# Redesigning a minibinder for a DUF3024 protein

Our target is a DUF3024 domain-containing protein from a Gammaproteobacteria bacterium.

Target sequence: MSVSLLALQRARKQLDVFCAQRNRPGSELFCRVEDSSLVLQYNGQSLVRLEPDGTQWRIFWRREDRSWAPWPHLPVCDDIQRVIDELEQAPLHVHWSR

Starting binder: NNEELLKTPEGQALIYQSLKPYLKAYYKAREKGDKKGAEEALEKIYQEFMKVTSSPELAKALAEFYAHHYEQFMKRLNQ

The two are predicted to dock like this:
């Protein structure tokens, strides 16, 4: 079943807060809606994609060849806060630390 | 086998510190175009992940994931 617009907007808002807290010149973090998925971009490069699947989210990272691969230890979750917590952990934390 | 370490901030920090020499070797090899050196470094990262998971598939995915993001970080620092 498709994700509700409200659920998508709520998840997008949580990611927007994360991005706003870390945005600065030379380090631009932005969340886009793309085909009912959410894409986190860093300096214009896509890093993370969240794809809805019922009440859950499938979580992907962007490989060097520009394909999407499942997040190895968190391929699925029910709570966007879990993704936000992972963005603060290794290995992605390197992109926005300091 | 202790996959729960992958899910905590403390566990992830410990793992990252243990990987750093190999991550640095991976980046330096990639920077020089040394494909064999990069593959050797990636193998060592993979073997570190095999200490915390029984899944070769997961260990391989994690090695690729950590190596890529470390390399992207180092490239930005060196611009």
């Amino acid at each position: 079943m498709s994700v509700s617009l409200l659920a998508l907007q709520r998840a997008r808002k949580q990611l927007d807060v994360f991005c706003a807290q870390r945005n600065r010149p030379g380090s631009e973090l932005f969340c886009r809606v793309e085909d009912s998925s959410l894409v986190l971009q860093y300096n214009g490069q896509s890093l993370v994609r969240l794809e809805p699947d019922g009440t859950q989210w499938r979580i992907f990272w962007r490989r060097e060849d520009r394909s999407w691969a499942p997040w190895p230890h968190l391929p699925v979750c029910d709570d966007i806060q879990r993704v936000i917590d992972e963005l603060e952990q290794a290995p992605l934390h390197v992109h926005w630390s300091r | 086998n202790n996959e729960e370490l992958l899910k905590t901030p403390e566990g992830q920090a410990l793992i990252y510190q243990s990987l750093k020499p190999y991550l640095k070797a991976y980046y330096k090899a990639r920077e020089k175009g040394d494909k064999k050196g990069a593959e050797e470094a990636l193998e060592k990262i993979y073997q570190e992940f095999m200490k915390v998971t029984s899944s070769p598939e997961l260990a391989k995915a994690l090695a690729e994931f950590y190596a890529h993001h470390y390399e992207q970080f180092m490239k930005r620092l060196n611009q």

Every structure and outcome we discuss comes from a computer prediction, not a measurement at the bench.

## Trial 1: K7Q + L62Y + Y66D

We begin with K7Q + L62Y + Y66D. The binder's K7 has no steady partner, but on helix 4, L62 rests against target P72 and H73, and Y66 against target A90 and P91. Predicted binding is far weaker, with no reliable pose. Putting a charge on that nonpolar patch may be costly, though we cannot separate the replacements.

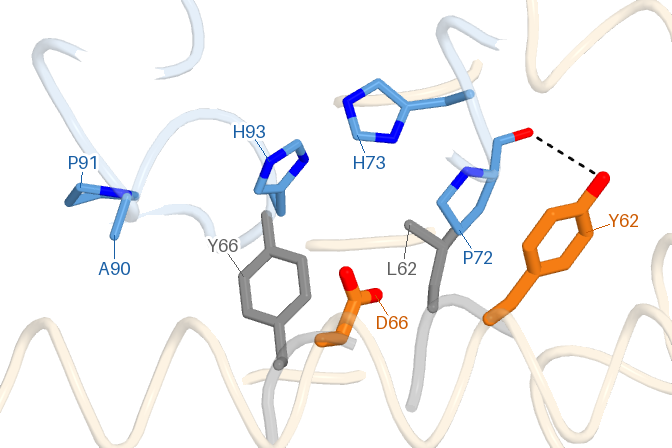
L62Y + Y66D near target P72, H73, A90 and P91, with old side chains gray, new ones orange and target residues blue. Here and below, any dashes link polar atoms that lie close in one sampled model; the text goes by what most predictions agree on, which may be fewer bonds.

## Trial 2: P9R

P9R changes a helix 2 proline that leans on target Q89. The ranking hardly moves, so we keep proline. Arginine meets the same Q89, suggesting that this contact does not need the ring.

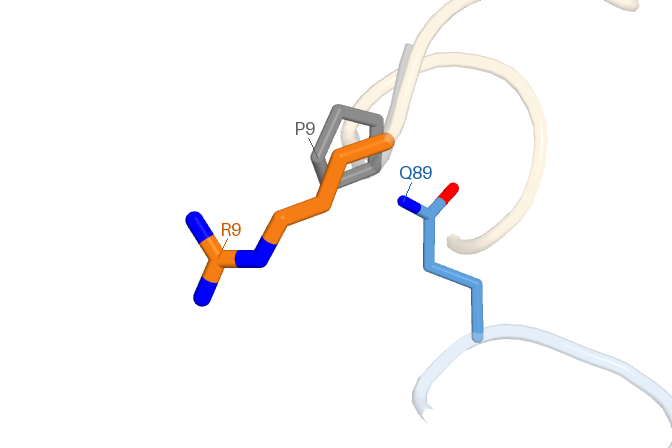
P9R beside target Q89.

## Trial 3: Y16F + L62Q + E64L

Now consider Y16F + L62Q + E64L. Binder Y16 touches target A90 and H93, L62 covers target P72 and H73, and binder E64 lies against target W61 while forming a salt bridge with R63. The variant ranks far lower and cannot be placed confidently. Both the lost charge pair and the more polar position 62 are plausible causes.

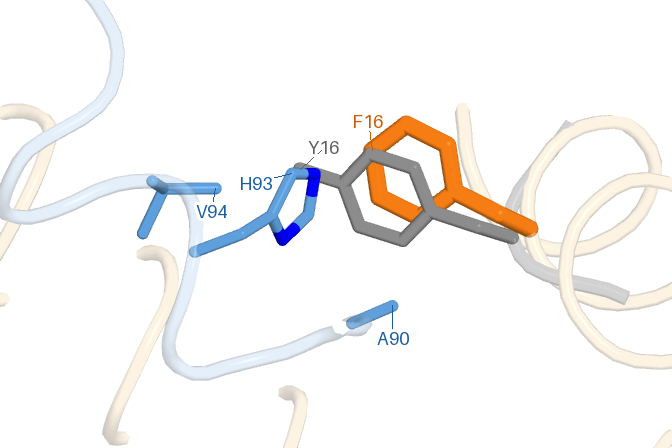
Y16F overlaid on the earlier pose, near target A90, H93 and V94.

## Trial 4: F65T

F65T replaces a helix 4 ring nestled among target W61, W71, P72, P91 and L92. This alone is predicted to weaken binding sharply, and no convincing complex remains. Small, polar threonine probably cannot fill that hydrophobic pocket.

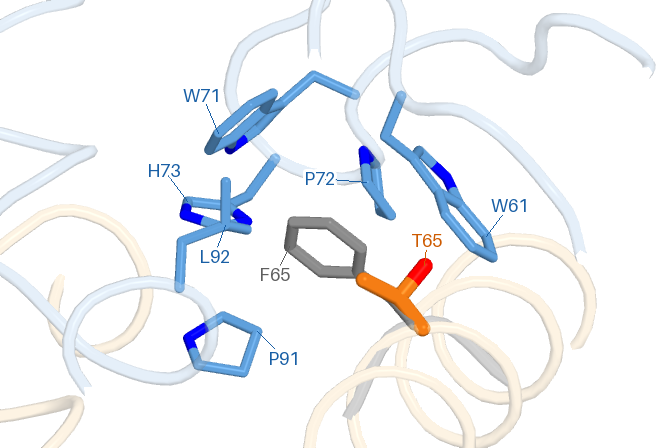
F65T overlaid on the earlier pose, among target W61, W71, P72, P91 and L92.

## Trial 5: K7D + E64W + F65L

With K7D + E64W + F65L, we change the binder's unengaged K7, its partner for target W61 and R63, and its pocket ring. The variant badly underperforms in silico, leaving its pose uncertain. Tryptophan cannot keep the salt bridge, and leucine may fit the pocket poorly.

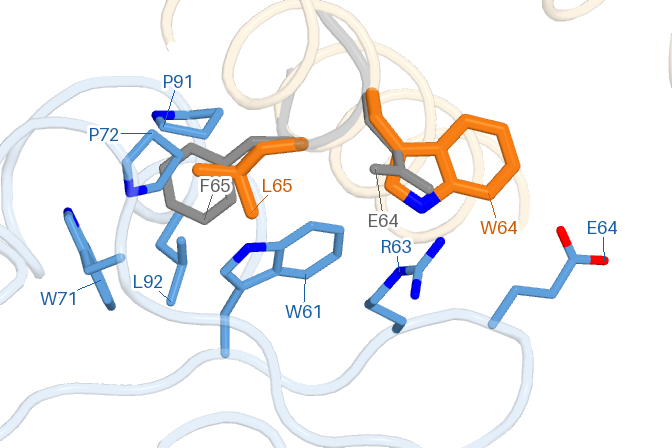
E64W + F65L overlaid on the earlier pose, near target W61, R63 and P72.

## Trial 6: E10K + R30K + L58Q

Next comes E10K + R30K + L58Q. Binder E10 makes no lasting contact, R30 forms a salt bridge with target E64, and L58 sits against target P72. Predicted binding is weaker. K10 stays unengaged, while K30 and Q58 only graze the old partners, so either loosened contact could be responsible.

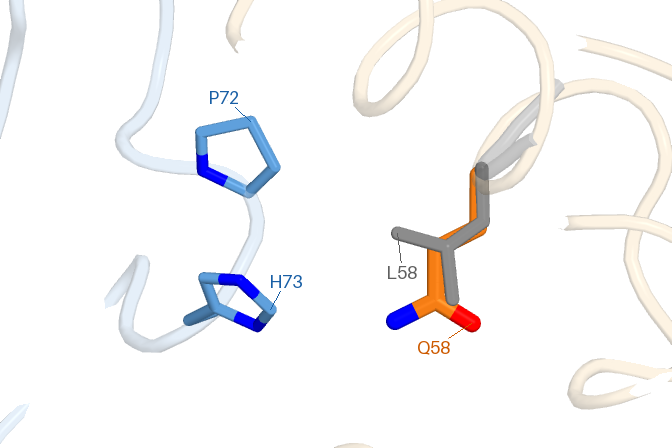
L58Q beside target P72 and H73.

## Trial 7: Y16N

Y16N swaps out the helix 2 ring lying on target A90 and H93. It is predicted to diminish binding. Asparagine finds no steady partner and the binder shifts: P9 and Q12 leave target Q89, while the binder's N-terminus picks up target H73 and R82. The ring apparently helps seat helix 2.

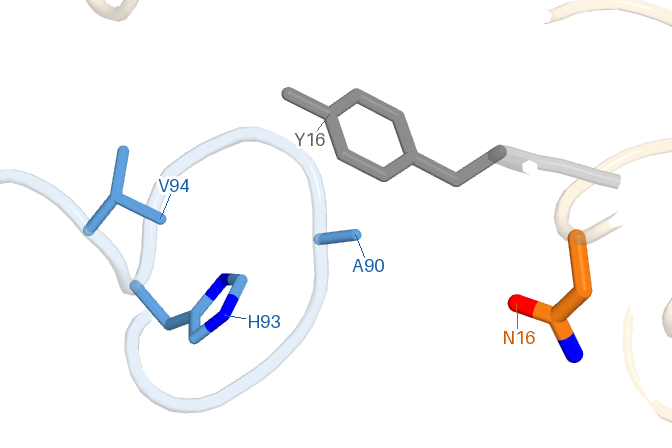
Y16N with target A90, H93 and V94.

## Trial 8: L62F + F65L + Q72K

L62F + F65L + Q72K falls entirely on helix 4, where L62 meets target P72 and H73, F65 fills the pocket, and Q72 just brushes target H95. It ranks much lower, without a dependable pose. Exchanging leucine and phenylalanine preserves their combined bulk, so shape may matter, although the added lysine could also contribute.

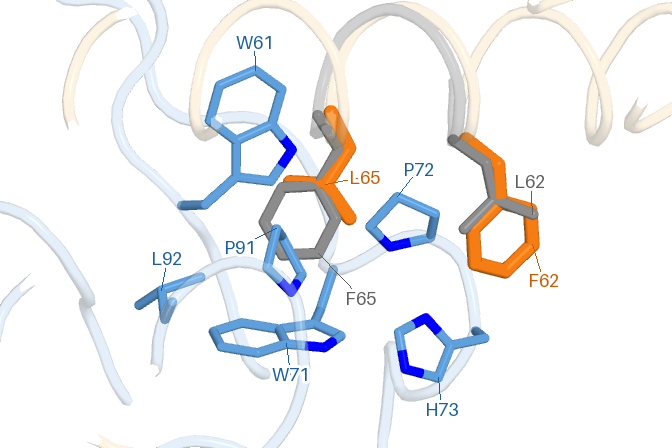
L62F + F65L overlaid on the earlier pose, near target W61, P72 and H73.

## Trial 9: Q12N + Y16S + H69M

Take Q12N + Y16S + H69M. Binder Q12 hydrogen-bonds to target H73 and E86 and touches Q89, while Y16 covers target A90 and H93. Binder H69 meets target P91 and L92 and hydrogen-bonds to H95. Predicted binding drops steeply, and placement becomes uncertain. Shortening two side chains and removing the histidine probably loosens several attachments at once.

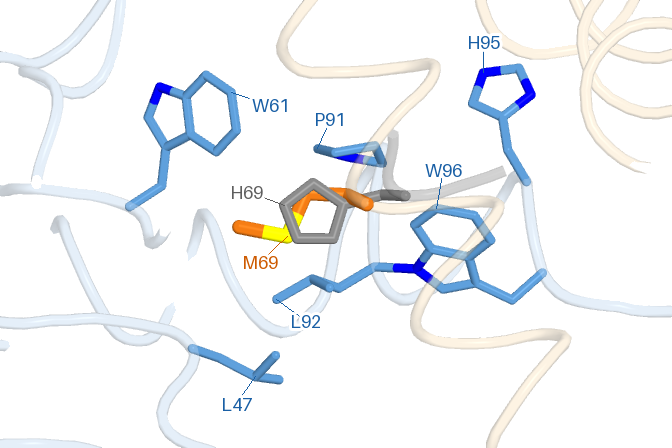
H69M near target P91, L92 and H95.

## Trial 10: P9A + Y16E + A61V

In P9A + Y16E + A61V, the outgoing proline touches target Q89, the tyrosine target A90 and H93, and the alanine target P72. The set is predicted to weaken binding greatly, and no trustworthy pose emerges. Losing the ring fits trial 7, and branched valine may also crowd target P72.

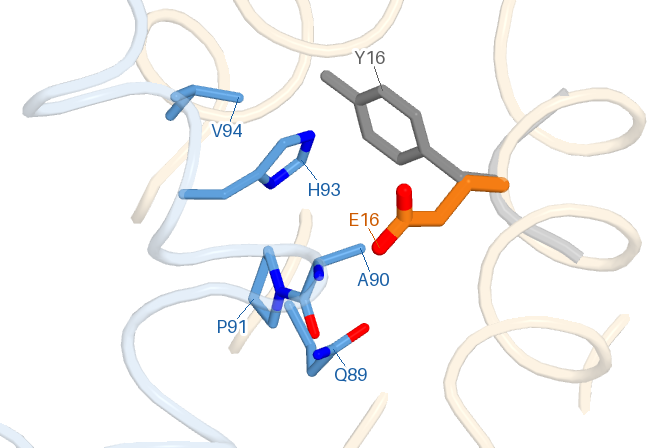
Y16E overlaid on the earlier pose, near target A90, P91 and H93.

## Trial 11: H68Y

Our working design is still the starting sequence. H68Y changes a helix 4 residue lying against target W61 and E64. Predicted binding is stronger, and this becomes the working design. Tyrosine keeps both partners, perhaps covering the tryptophan better with its larger ring. Elsewhere, binder Y66 and the L6 backbone gain hydrogen bonds to target H73.

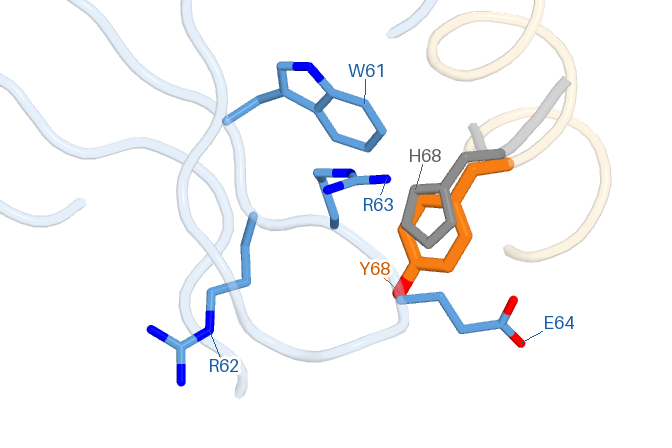
H68Y beside target W61, R62, R63 and E64.

## Trial 12: P9R

With Y68 in place, P9R again replaces the proline against target Q89. Predicted binding is essentially unchanged, and proline stays. Arginine once more touches Q89, with no evident benefit from its charge.

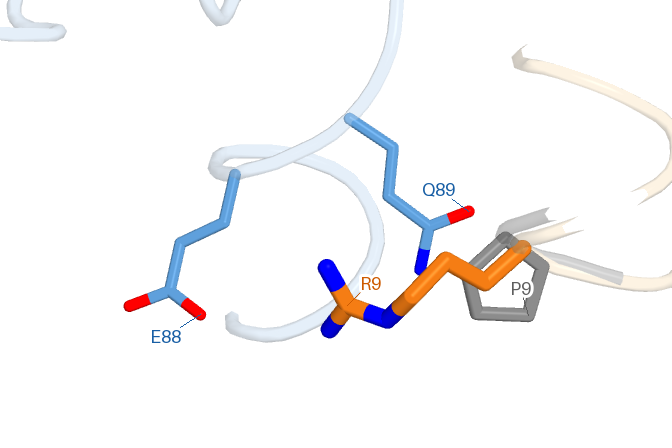
P9R near target E88 and Q89.

## Trial 13: E4N

E4N removes a helix 1 charge that has no regular target partner. The variant ranks about level and is not carried forward. Asparagine is equally unengaged, which likely explains the indifference.

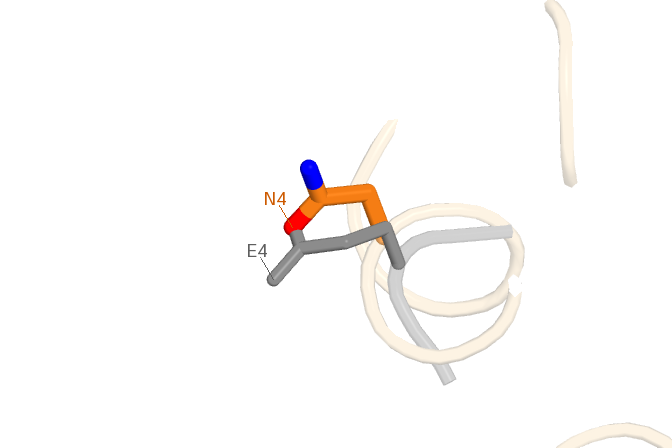
E4N, with no target residue close enough to draw.

## Trial 14: F65L + Y66L + H69Y

Now we have F65L + Y66L + H69Y. Beside the pocket residue F65, binder Y66 contacts target H73, A90 and P91, and H69 contacts target W61, P91, L92 and H95. The variant underperforms heavily in silico, with no credible pose. Lost aromatic packing and hydrogen bonds are likely reasons, but notice that F65L has never appeared alone.

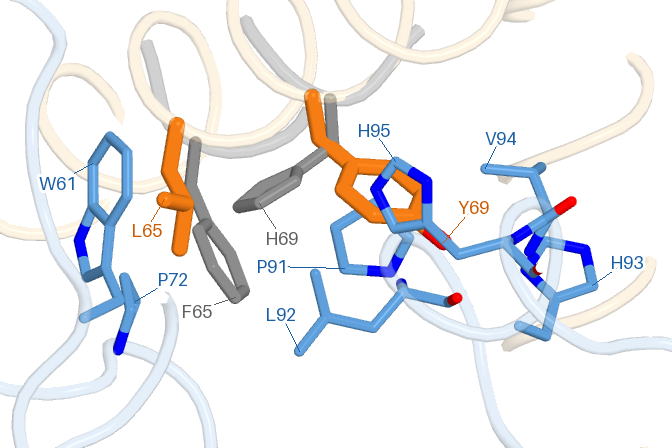
F65L + H69Y overlaid on the earlier pose, near target W61, P91, L92 and H95.

## Trial 15: F65M

F65M replaces just the ring enclosed by target W61, W71, P72, P91 and L92. Predicted binding holds about steady, and we retain phenylalanine. Methionine reaches all those partners except L92. A flexible hydrophobic chain, it seems, can stand in for the ring.

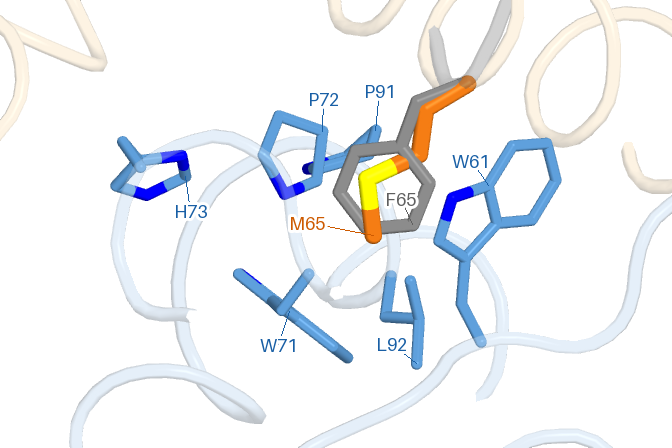
F65M among target W61, W71, P72, P91 and L92.

## Trial 16: Q12E + L58G + E64R

For Q12E + L58G + E64R, binder Q12 currently touches target H73, L58 target P72, and binder E64 target W61 and R63. Predicted binding is much weaker, and the pose is unresolved. We might suspect repulsion, between E12 and target E86 and between R64 and target R63. Glycine also gives up packing and may destabilize the helix.

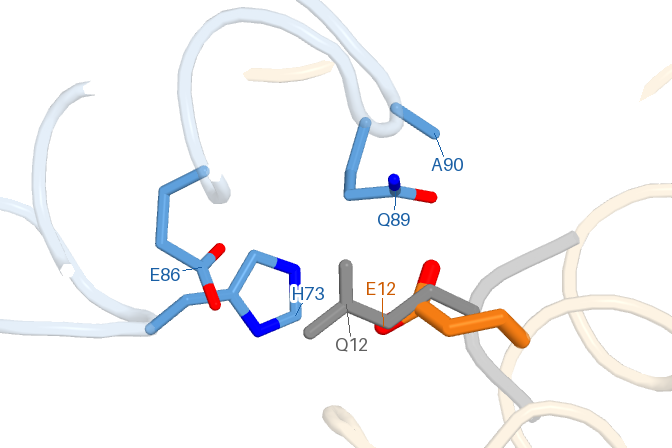
Q12E overlaid on the earlier pose, near target H73, E86 and Q89.

## Trial 17: E3S + Q12R + Q72M

Next is E3S + Q12R + Q72M. Binder E3 has no stable contact, Q12 rests on target H73, and Q72 skims target H95. The combination is predicted to boost binding and becomes the working design.

R12 forms a salt bridge with target E86, hydrogen-bonds to the A90 backbone and lies along H73 and Q89. M72 settles against target L47 and H95, while S3 remains unengaged. Both charge pairing and added packing plausibly help, but we cannot divide the credit.

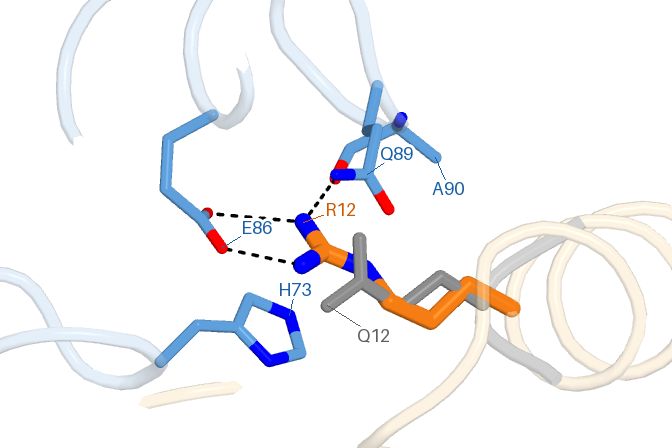
Q12R with target H73, E86, Q89 and A90.

## Trial 18: Y16I + E64M + H69F

Consider Y16I + E64M + H69F. Binder Y16 spans target A90, P91 and H93, and binder E64 engages target W61 and R63. Binder H69 touches target L47, P91 and L92 and hydrogen-bonds to H95. The variant ranks lower, so the working design stands.

I16 keeps only target A90, and M64 loses the salt bridge and scarcely reaches target W61. F69 keeps its packing, adds target W61 and hydrogen-bonds to H95 through its own backbone. The losses seem to outweigh any gain.

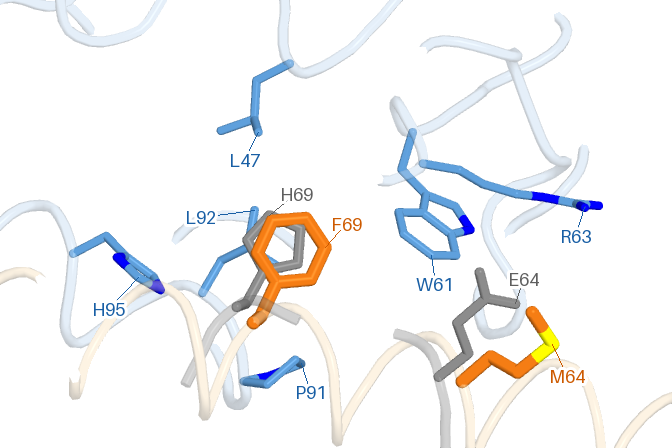
E64M + H69F near target L47, W61, R63 and H95.

## What this target wants from a binder

Our best design comes from trial 17. It carries E3S + Q12R + H68Y + Q72M, ranks far higher than the start and has a confidently predicted interface.

Final binder: NNSELLKTPEGRALIYQSLKPYLKAYYKAREKGDKKGAEEALEKIYQEFMKVTSSPELAKALAEFYAYHYEMFMKRLNQ

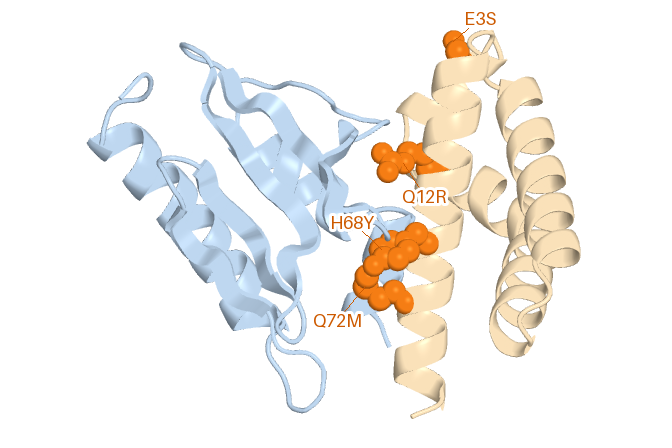
The final complex, with the target pale blue, the binder pale orange and side chains that differ from the start as orange spheres.

The predictions favor a hydrophobic face on helix 4, centered on phenylalanine or methionine at 65 in the target's pocket of W61, W71, P72, P91 and L92. Around it, binder L58, A61, L62, Y66 and H69 cover the target's prolines, though these positions are only tested in combinations. Tyrosine outranks histidine at 68, and on helix 2 it outranks asparagine at 16.

At the edges, the favored design matches charges: binder R12 with target E86, binder R30 with target E64, and binder E64 with target R63. Methionine at 72 extends the packing along target L47 and H95. Binder positions 4 and 9 tolerate the replacements tried.

The predictions argue against small polar residues at 65 or 16. Less certainly, because those replacements come in groups, they also disfavor polar or charged substitutes at 58, 62 and 66, and breaking or reversing the charge pairs.